User: What chemical problem does this site on the Stress responsive A/B Barrel Domain from Streptomycetaceae pose for an antibody Fv?
Target sequence: MIRNIVFFKLNDGVTAENPDVAAGVELVEALEKEIPEIRQWEFGGHALDRMPISYDFALNSLFEDVDAFLRFMHHPAHQAVIAHWQTFSSWVVVDMDV
Starting design: VH: EVQLVESGGGLIQPGGSLRLSCAASGFNFSNYDMSWVRQAPGKGLEWVSVIENFGETYYADSVKGRFTISRDNSKNTLYLQMSSLRAEDTAVYYCARAVVVNLDYWGQGTMVTVSS VL: DIQMTQSPFTLSASVGDRVTITCRASQSIYGFLNWYQQKPGKAPKLLIYAADTLQSGVPSRFSGSESGTDFTLTISSLQPEDFATYYCQQNLEYPYTFGQGTKVEIK

A model of the two together, with the target as the first chain:
Amino acid sequence: MIRNIVFFKLNDGVTAENPDVAAGVELVEALEKEIPEIRQWEFGGHALDRMPISYDFALNSLFEDVDAFLRFMHHPAHQAVIAHWQTFSSWVVVDMDV
Amino acid sequence: EVQLVESGGGLIQPGGSLRLSCAASGFNFSNYDMSWVRQAPGKGLEWVSVIENFGETYYADSVKGRFTISRDNSKNTLYLQMSSLRAEDTAVYYCARAVVVNLDYWGQGTMVTVSS
Amino acid sequence: DIQMTQSPFTLSASVGDRVTITCRASQSIYGFLNWYQQKPGKAPKLLIYAADTLQSGVPSRFSGSESGTDFTLTISSLQPEDFATYYCQQNLEYPYTFGQGTKVEIK
Repeated sequence: MIRNIVFFKLNDGVTAENPDVAAGVELVEALEKEIPEIRQWEFGGHALDRMPISYDFALNSLFEDVDAFLRFMHHPAHQAVIAHWQTFSSWVVVDMDV
Repeated sequence: EVQLVESGGGLIQPGGSLRLSCAASGFNFSNYDMSWVRQAPGKGLEWVSVIENFGETYYADSVKGRFTISRDNSKNTLYLQMSSLRAEDTAVYYCARAVVVNLDYWGQGTMVTVSS
Repeated sequence: DIQMTQSPFTLSASVGDRVTITCRASQSIYGFLNWYQQKPGKAPKLLIYAADTLQSGVPSRFSGSESGTDFTLTISSLQPEDFATYYCQQNLEYPYTFGQGTKVEIK
């Protein structure tokens, strides 16, 4: 199975209360119902400010195999979410074979 | 408004070096992968190179070892350092922005002519 | 490297015609295929991404489809502004290779 982990960082001066970020959160949360390849989907904001450097959001998702993950990556709903988040953030990714 | 403006093109002799620049404005440059694509006169498009937002670089085999892509996020500028230039490098060079992996904005290009 | 084979190289058509351009990938690309339009002396313009999704601002007469490794760009009713060269590009893996182009000309 493929586990995809994404950590998002908002650009300087952008906060979680920004309407574009709020819309982006709704878009990410909606993907679970829109994309049948998704086996697990957990998304959340940074809750505990205990380290001097941290990320602002995290996504943890699971897919049956590489083919399912690539269909997810290609899916227009997923691409639209990425295009939206690029306007105010960047991210790092780990894809694990689990 | 999104803008990409290439510069630094010109006439150069074979074996010479040239640096192209692409000035970006109207978007958060550091969030996007940036690419160079070239087009020889009367020919099709050829993918040349990409630099990802975190700095990883990739090249077409035809330019690998001779061209270096780089970016300066503090200046919103993409670069292409070209060395050991050949006649087959004669082309219009476009810089392009990637949304996801799709080149959605292209500059107008800068012409590089490699000729004796 | 993934090779993209485009056909035809040149196509003559009249305003109002239905135009079809094909592109074949040398291996499975999972729909990671874009279509670009280029007019003489201009930069390319993204028309379609993800094989069949129209870029914002692109007229609905443009459509894309896929069957296995074969990809098709269709213009349902050709307009005067659609006379241009069209390129496909795979973007599954680097190098993101282009097809050689299809020039659509006035008949």

Model: The site spans helices, a strand and nearby loops, mixing greasy side chains with polar groups. A binder has to cover the former while replacing the hydrogen bonds to water that the latter give up. Every structure and effect described here comes from computer prediction, not measurement. HC and LC denote the binder's heavy and light chains, each numbered sequentially. Each round is compared with the reference, the best design up to that point.

User: I'm deciding whether to order LC Y96W. Does it bind better or worse than the reference?

Model: Worse; predicted binding drops. Neither tyrosine nor tryptophan at this CDR-L3 position makes steady contact with the target, so the contacts don't explain the loss. The larger ring may disturb neighbouring loops. Y96 stays.

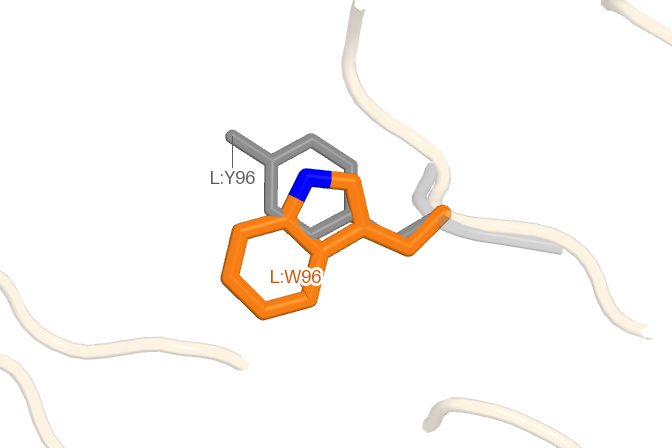
LC Y96W, with no target residue near enough to draw; close-ups show the old side chain in gray, the new in orange and target residues in blue. These views use one predicted model apiece and draw its polar contacts as dashes; some don't hold up in repeat predictions, and the text doesn't count them.

User: What does LC Y49D do to binding?

Model: It is predicted to weaken binding sharply. Y49, a framework residue, rests against target Q79, and with aspartate the complex cannot be placed reliably. A short, charged side chain is probably a poor substitute for a ring covering that glutamine.

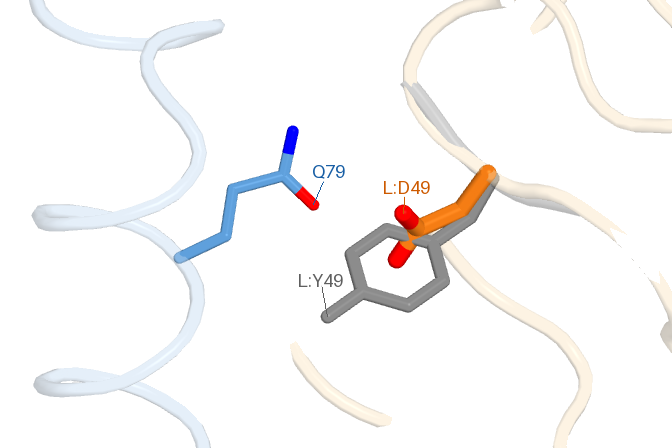
LC Y49D beside target Q79, with the variant overlaid on the earlier design's pose.

User: Where does HC N31G/Y32H stand relative to the reference?

Model: Far behind it in the predictions. In CDR-H1, N31 hydrogen-bonds to target N11 and to the backbone of Q86 and S89, while Y32 leans on Q86. The variant has no dependable binding arrangement. Glycine cannot supply those side-chain bonds, but since both residues change together, neither can take the blame alone.

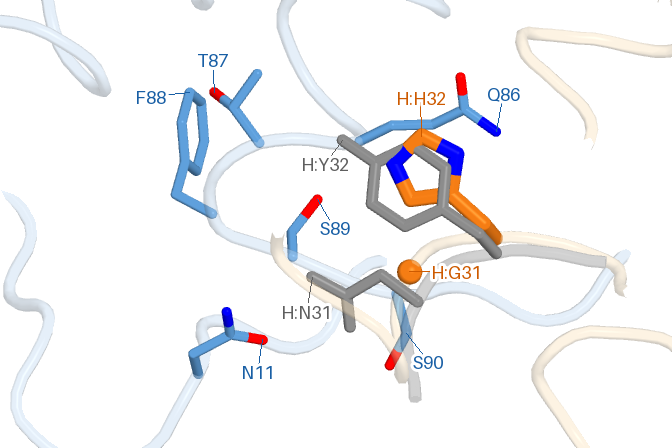
HC N31G/Y32H near target N11 and Q86 through S90.

User: Would you expect HC V100W to loosen the hold on the target?

Model: No, the modelled hold is about the same. V100 in CDR-H3 sits against target Q79 and I82, and its backbone hydrogen-bonds to Q86. Tryptophan keeps all this and also reaches M73, so the cost of fitting its bulk may offset the added contact. Valine remains for now.

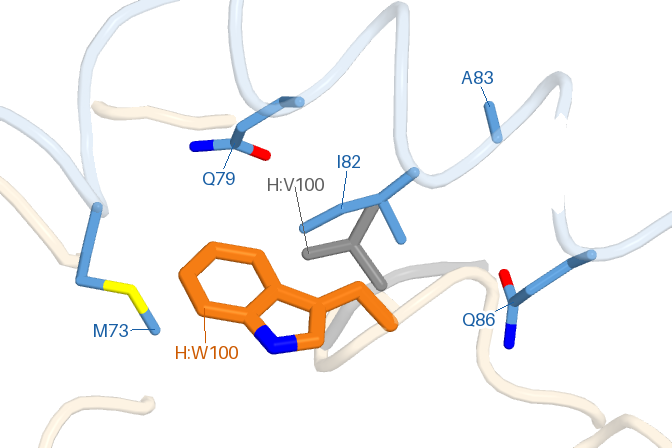
HC V100W among target M73, Q79, I82, A83 and Q86.

User: Is LC Y30Q worth synthesizing if I want tighter binding?

Model: No, it is predicted to bind far worse. Y30 in CDR-L1 hydrogen-bonds to target D67 and lies against both D67 and L70. With glutamine, no trustworthy pose emerges. An amide can form hydrogen bonds, but it lacks the broad ring that seems to suit this patch.

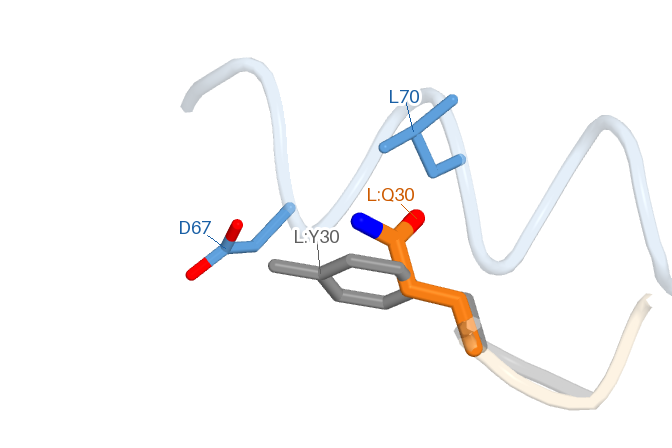
LC Y30Q by target D67 and L70, with the variant overlaid on the earlier design's pose.

User: Would HC N28I together with LC Y49H bind better or worse?

Model: Better; computed binding improves, and this becomes the reference. HC N28 in CDR-H1 hydrogen-bonds to target N11 and the T87 backbone, whereas isoleucine simply nestles against N11. LC H49 only grazes target Q79, where tyrosine makes fuller contact. Those changes don't obviously explain a gain, though exposed hydrogen bonds often add little because water competes for them. Neither replacement can be credited separately, and both carry forward.

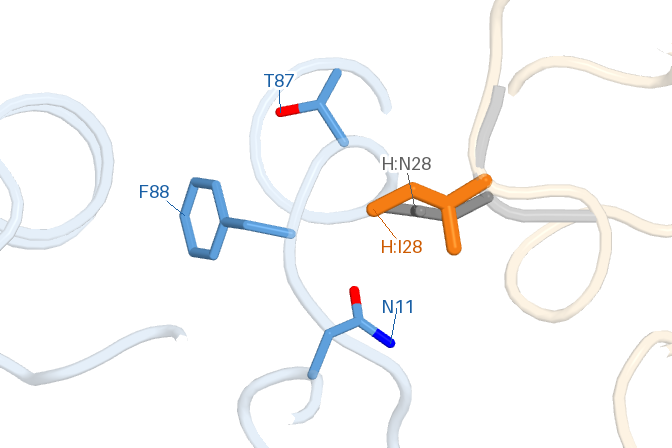
HC N28I near target N11, T87 and F88.

User: What does LC F32A do?

Model: It strengthens predicted binding and joins the reference. F32 in CDR-L1 contacts target M73 and H74, while alanine retains only H74. The surroundings rearrange: LC G31 and A50 lose their backbone hydrogen bonds to H74, A50 shifts from H74 to target P76, and LC L92 picks up H74. Removing the ring may let the light chain settle more comfortably against the helix.

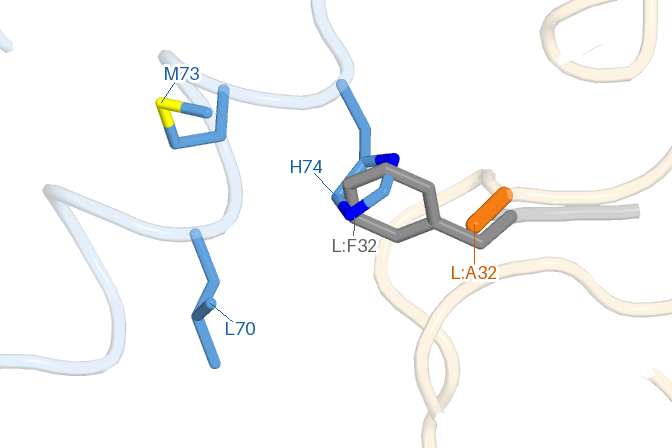
LC F32A beside target L70, M73 and H74.

User: Where does HC V100L stand?

Model: Far behind the reference, as modelled. Valine now touches target Q79, I82 and A83 and keeps its backbone bond to Q86. Leucine holds on to Q79 alone. Both are hydrophobic, which suggests that shape matters here: moving the branch one carbon outward may unseat the loop.

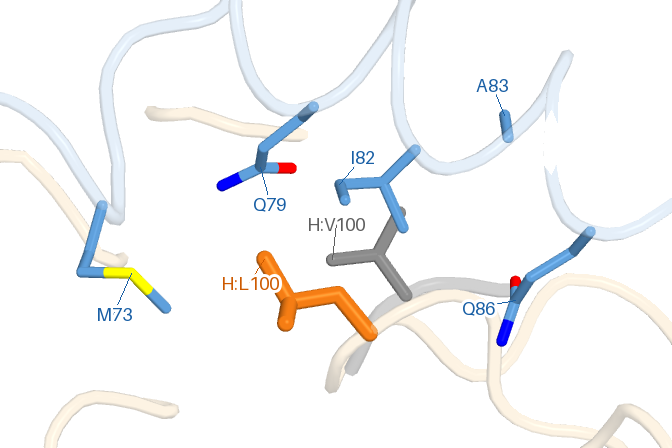
HC V100L among target M73, Q79, I82, A83 and Q86.

User: Would you expect LC L92Y to loosen the hold?

Model: Yes, the predicted hold loosens greatly. L92 in CDR-L3 fits against target L70 and H74, and the tyrosine variant yields no credible docking arrangement. A longer, rigid ring with a polar tip may not fit where leucine does.

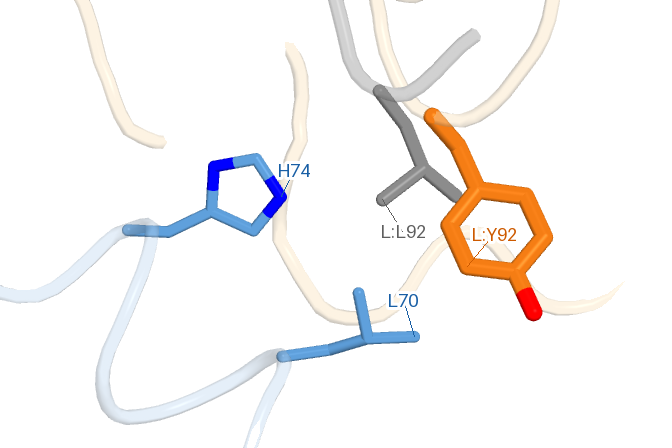
LC L92Y next to target L70 and H74.

User: Is HC V100Q worth making?

Model: No, it is expected to bind much worse. Glutamine still meets target Q79 and I82, but valine's contact with A83 and backbone bond to Q86 are gone. Leucine loses that same bond, so the trouble may lie in how the loop sits as well as in the amide's polarity.

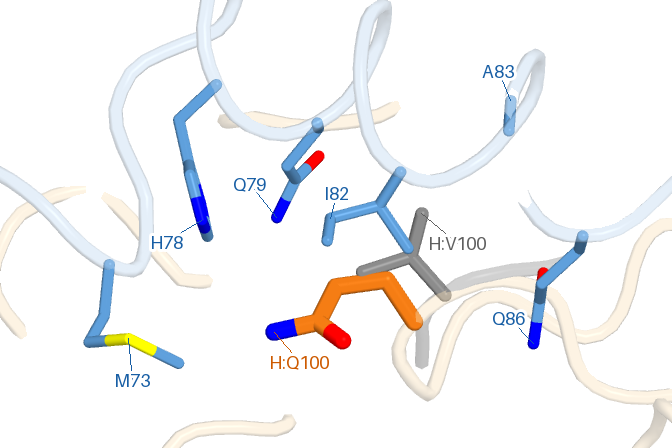
HC V100Q among target M73, H78, Q79, I82, A83 and Q86.

User: If I order HC N31L, should I expect better or worse binding?

Model: Worse; predicted binding drops steeply, and the pose becomes uncertain. Leucine is close to asparagine in size, but its side chain cannot hydrogen-bond to target N11 or the backbone of Q86 and S89. With HC Y32 untouched this time, the result points to N31 itself, probably its amide.

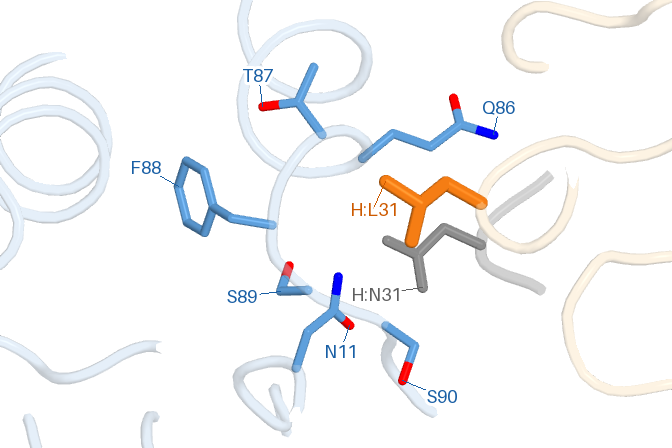
HC N31L near target N11 and Q86 through S90.

User: What does HC V100F do to binding?

Model: It strengthens binding in the prediction, giving a new reference. Phenylalanine keeps target Q79, I82 and the backbone bond to Q86, gives up A83, and extends to M73 and H74. HC N31 gains a bond from its own backbone to Q86, while LC L92 loses H74. The flat ring appears to cover more of the helical surface without unseating the loop, perhaps using room freed by LC F32A.

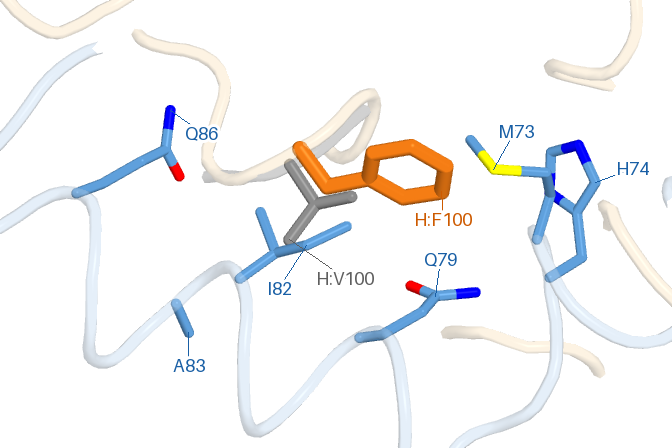
HC V100F among target M73, H74, Q79, I82, A83 and Q86.

User: How does HC N31D compare with the reference?

Model: It falls far behind in computed binding. Asparagine's hydrogen bonds give way to glancing contact with target N11 and Q86. HC I28 also loses N11, and HC F54 in CDR-H2 leaves target W91 and V92, although LC T53 gains target P76. Aspartate has nearly the same shape but is charged and cannot donate hydrogen bonds, so backbone carbonyls would likely repel it.

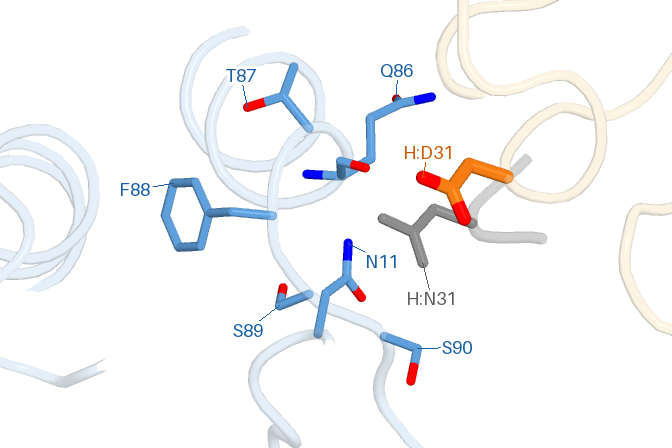
HC N31D near target N11 and Q86 through S90.

User: Would HC F100M loosen the hold?

Model: Yes, by a wide margin in the prediction. Methionine keeps target M73 and I82 but loses H74, Q79 and the backbone bond to Q86. The bond from the HC N31 backbone to Q86 goes too. A flexible chain seems unable to brace the loop as the ring does.

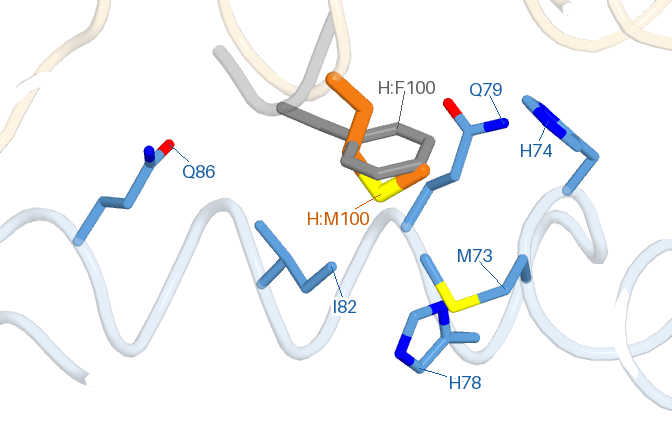
HC F100M among target M73, H74, H78, Q79, I82 and Q86.

User: Is LC Y30A worth synthesizing?

Model: No, it is predicted to bind worse. Alanine gives up tyrosine's hydrogen bond to target D67 and its cover of D67 and L70, only brushing R71 and H74. That again suggests the phenol ring is useful. The contacts don't explain why the drop is milder than with glutamine, which is compared with an earlier reference.

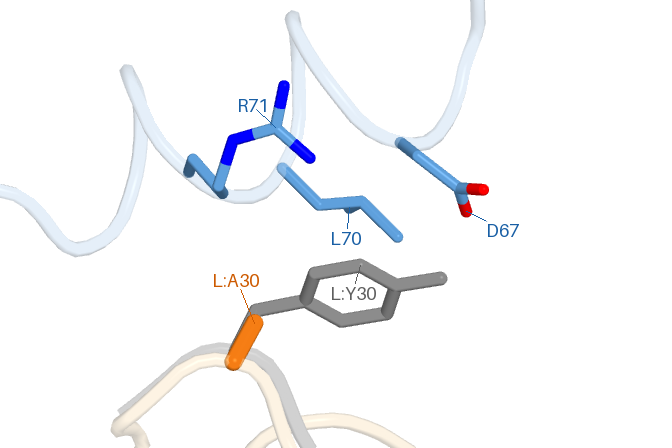
LC Y30A near target D67, L70 and R71.

User: Does HC F100W bind better or worse?

Model: Worse; modelled binding declines. Tryptophan preserves target M73, Q79, I82 and the backbone bond to Q86, but misses H74. This fits its earlier tie with valine: the larger ring seems to be tolerated without matching the surface as well as phenylalanine.

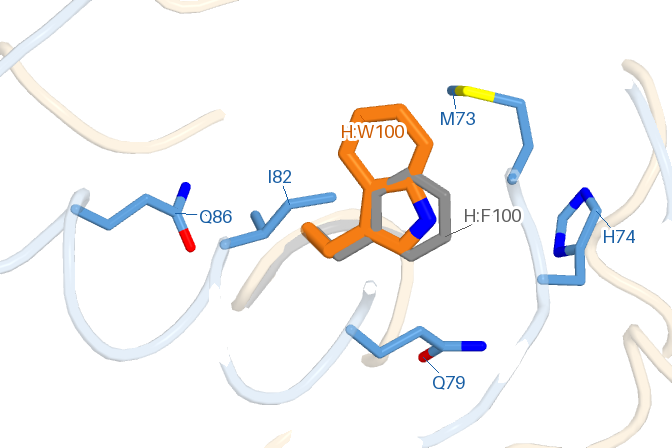
HC F100W among target M73, H74, Q79, I82 and Q86.

User: What does HC N31T do?

Model: It greatly weakens predicted binding. Threonine keeps the hydrogen bonds with target Q86 and touches S89, but the bonds to N11 and the S89 backbone disappear, as does the contact of HC I28 with N11. A short hydroxyl side chain apparently cannot bridge all the partners that the amide reaches.

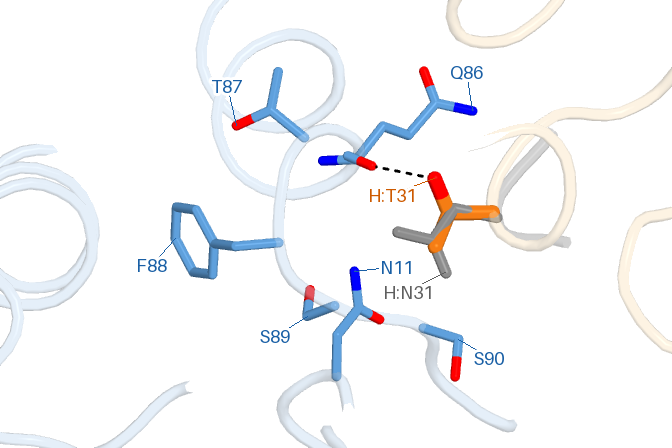
HC N31T near target N11 and Q86 through S90.

User: Where does HC N31E/N53G stand?

Model: Far behind the reference, by prediction. Glutamate still bonds to target N11, and its backbone to Q86, but the side-chain bonds to the Q86 and S89 backbone vanish. In CDR-H2, N53 only skims target S90, and glycine makes no lasting contact. HC I28 also loses N11, and HC F100 its bond to Q86. Glutamate's inability to donate hydrogen bonds is a plausible cause, though the paired replacements prevent a firm assignment.

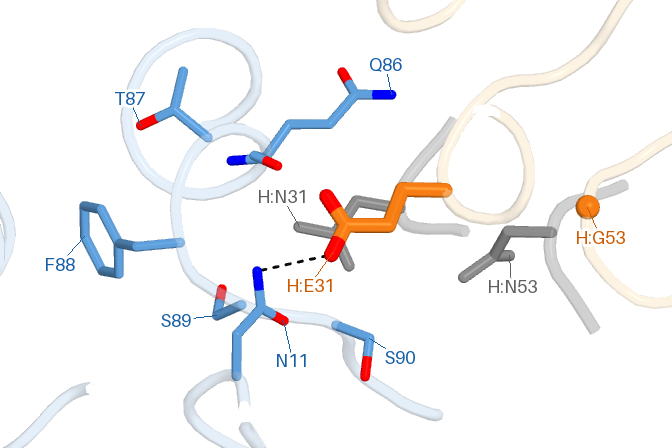
HC N31E/N53G near target N11 and Q86 through S90.

User: Which design comes out best overall?

Model: The one carrying HC N28I/V100F and LC F32A/Y49H. It is predicted to bind far better than the starting design, and its interface is modelled with confidence.
Final design: VH: EVQLVESGGGLIQPGGSLRLSCAASGFIFSNYDMSWVRQAPGKGLEWVSVIENFGETYYADSVKGRFTISRDNSKNTLYLQMSSLRAEDTAVYYCARAVFVNLDYWGQGTMVTVSS VL: DIQMTQSPFTLSASVGDRVTITCRASQSIYGALNWYQQKPGKAPKLLIHAADTLQSGVPSRFSGSESGTDFTLTISSLQPEDFATYYCQQNLEYPYTFGQGTKVEIK

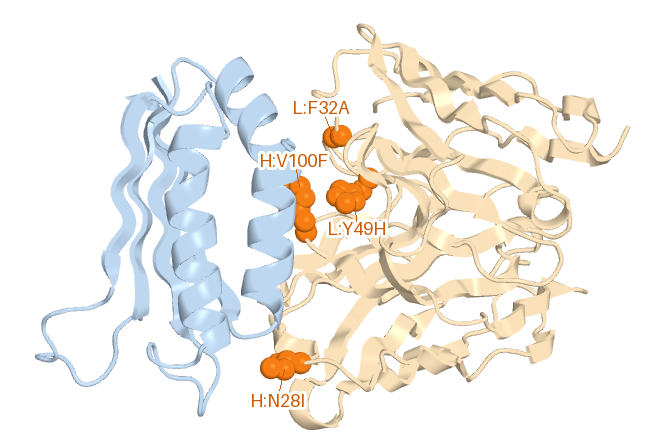
The whole final complex, with the target pale blue, the binder pale orange and side chains that differ from the start as orange spheres.

User: So what does this target want from a binder?

Model: The predictions favor asparagine at HC 31, where a neutral amide links target N11 with the backbone of Q86 and S89. At HC 100 they favor phenylalanine, spanning target M73, H74, Q79 and I82 while its backbone bonds to Q86. Every variant at that position that loses this bond fares far worse.

On the light chain, they favor tyrosine at 30 for target D67 and L70, leucine at 92 for L70, and a small alanine at 32 beside H74. LC H49 against target Q79 and HC I28 against N11 are supported only as a pair. HC Y32, F54, V99 and N102 and LC A50 complete the interface, but none is varied alone, so their preferences remain open.

The predictions argue against acidic, hydrophobic or shorter substitutes for HC N31, and against leucine, glutamine or methionine at HC 100. They also disfavor aspartate at LC 49, losing the ring at LC 30, and larger aromatic side chains at LC 92 or 96.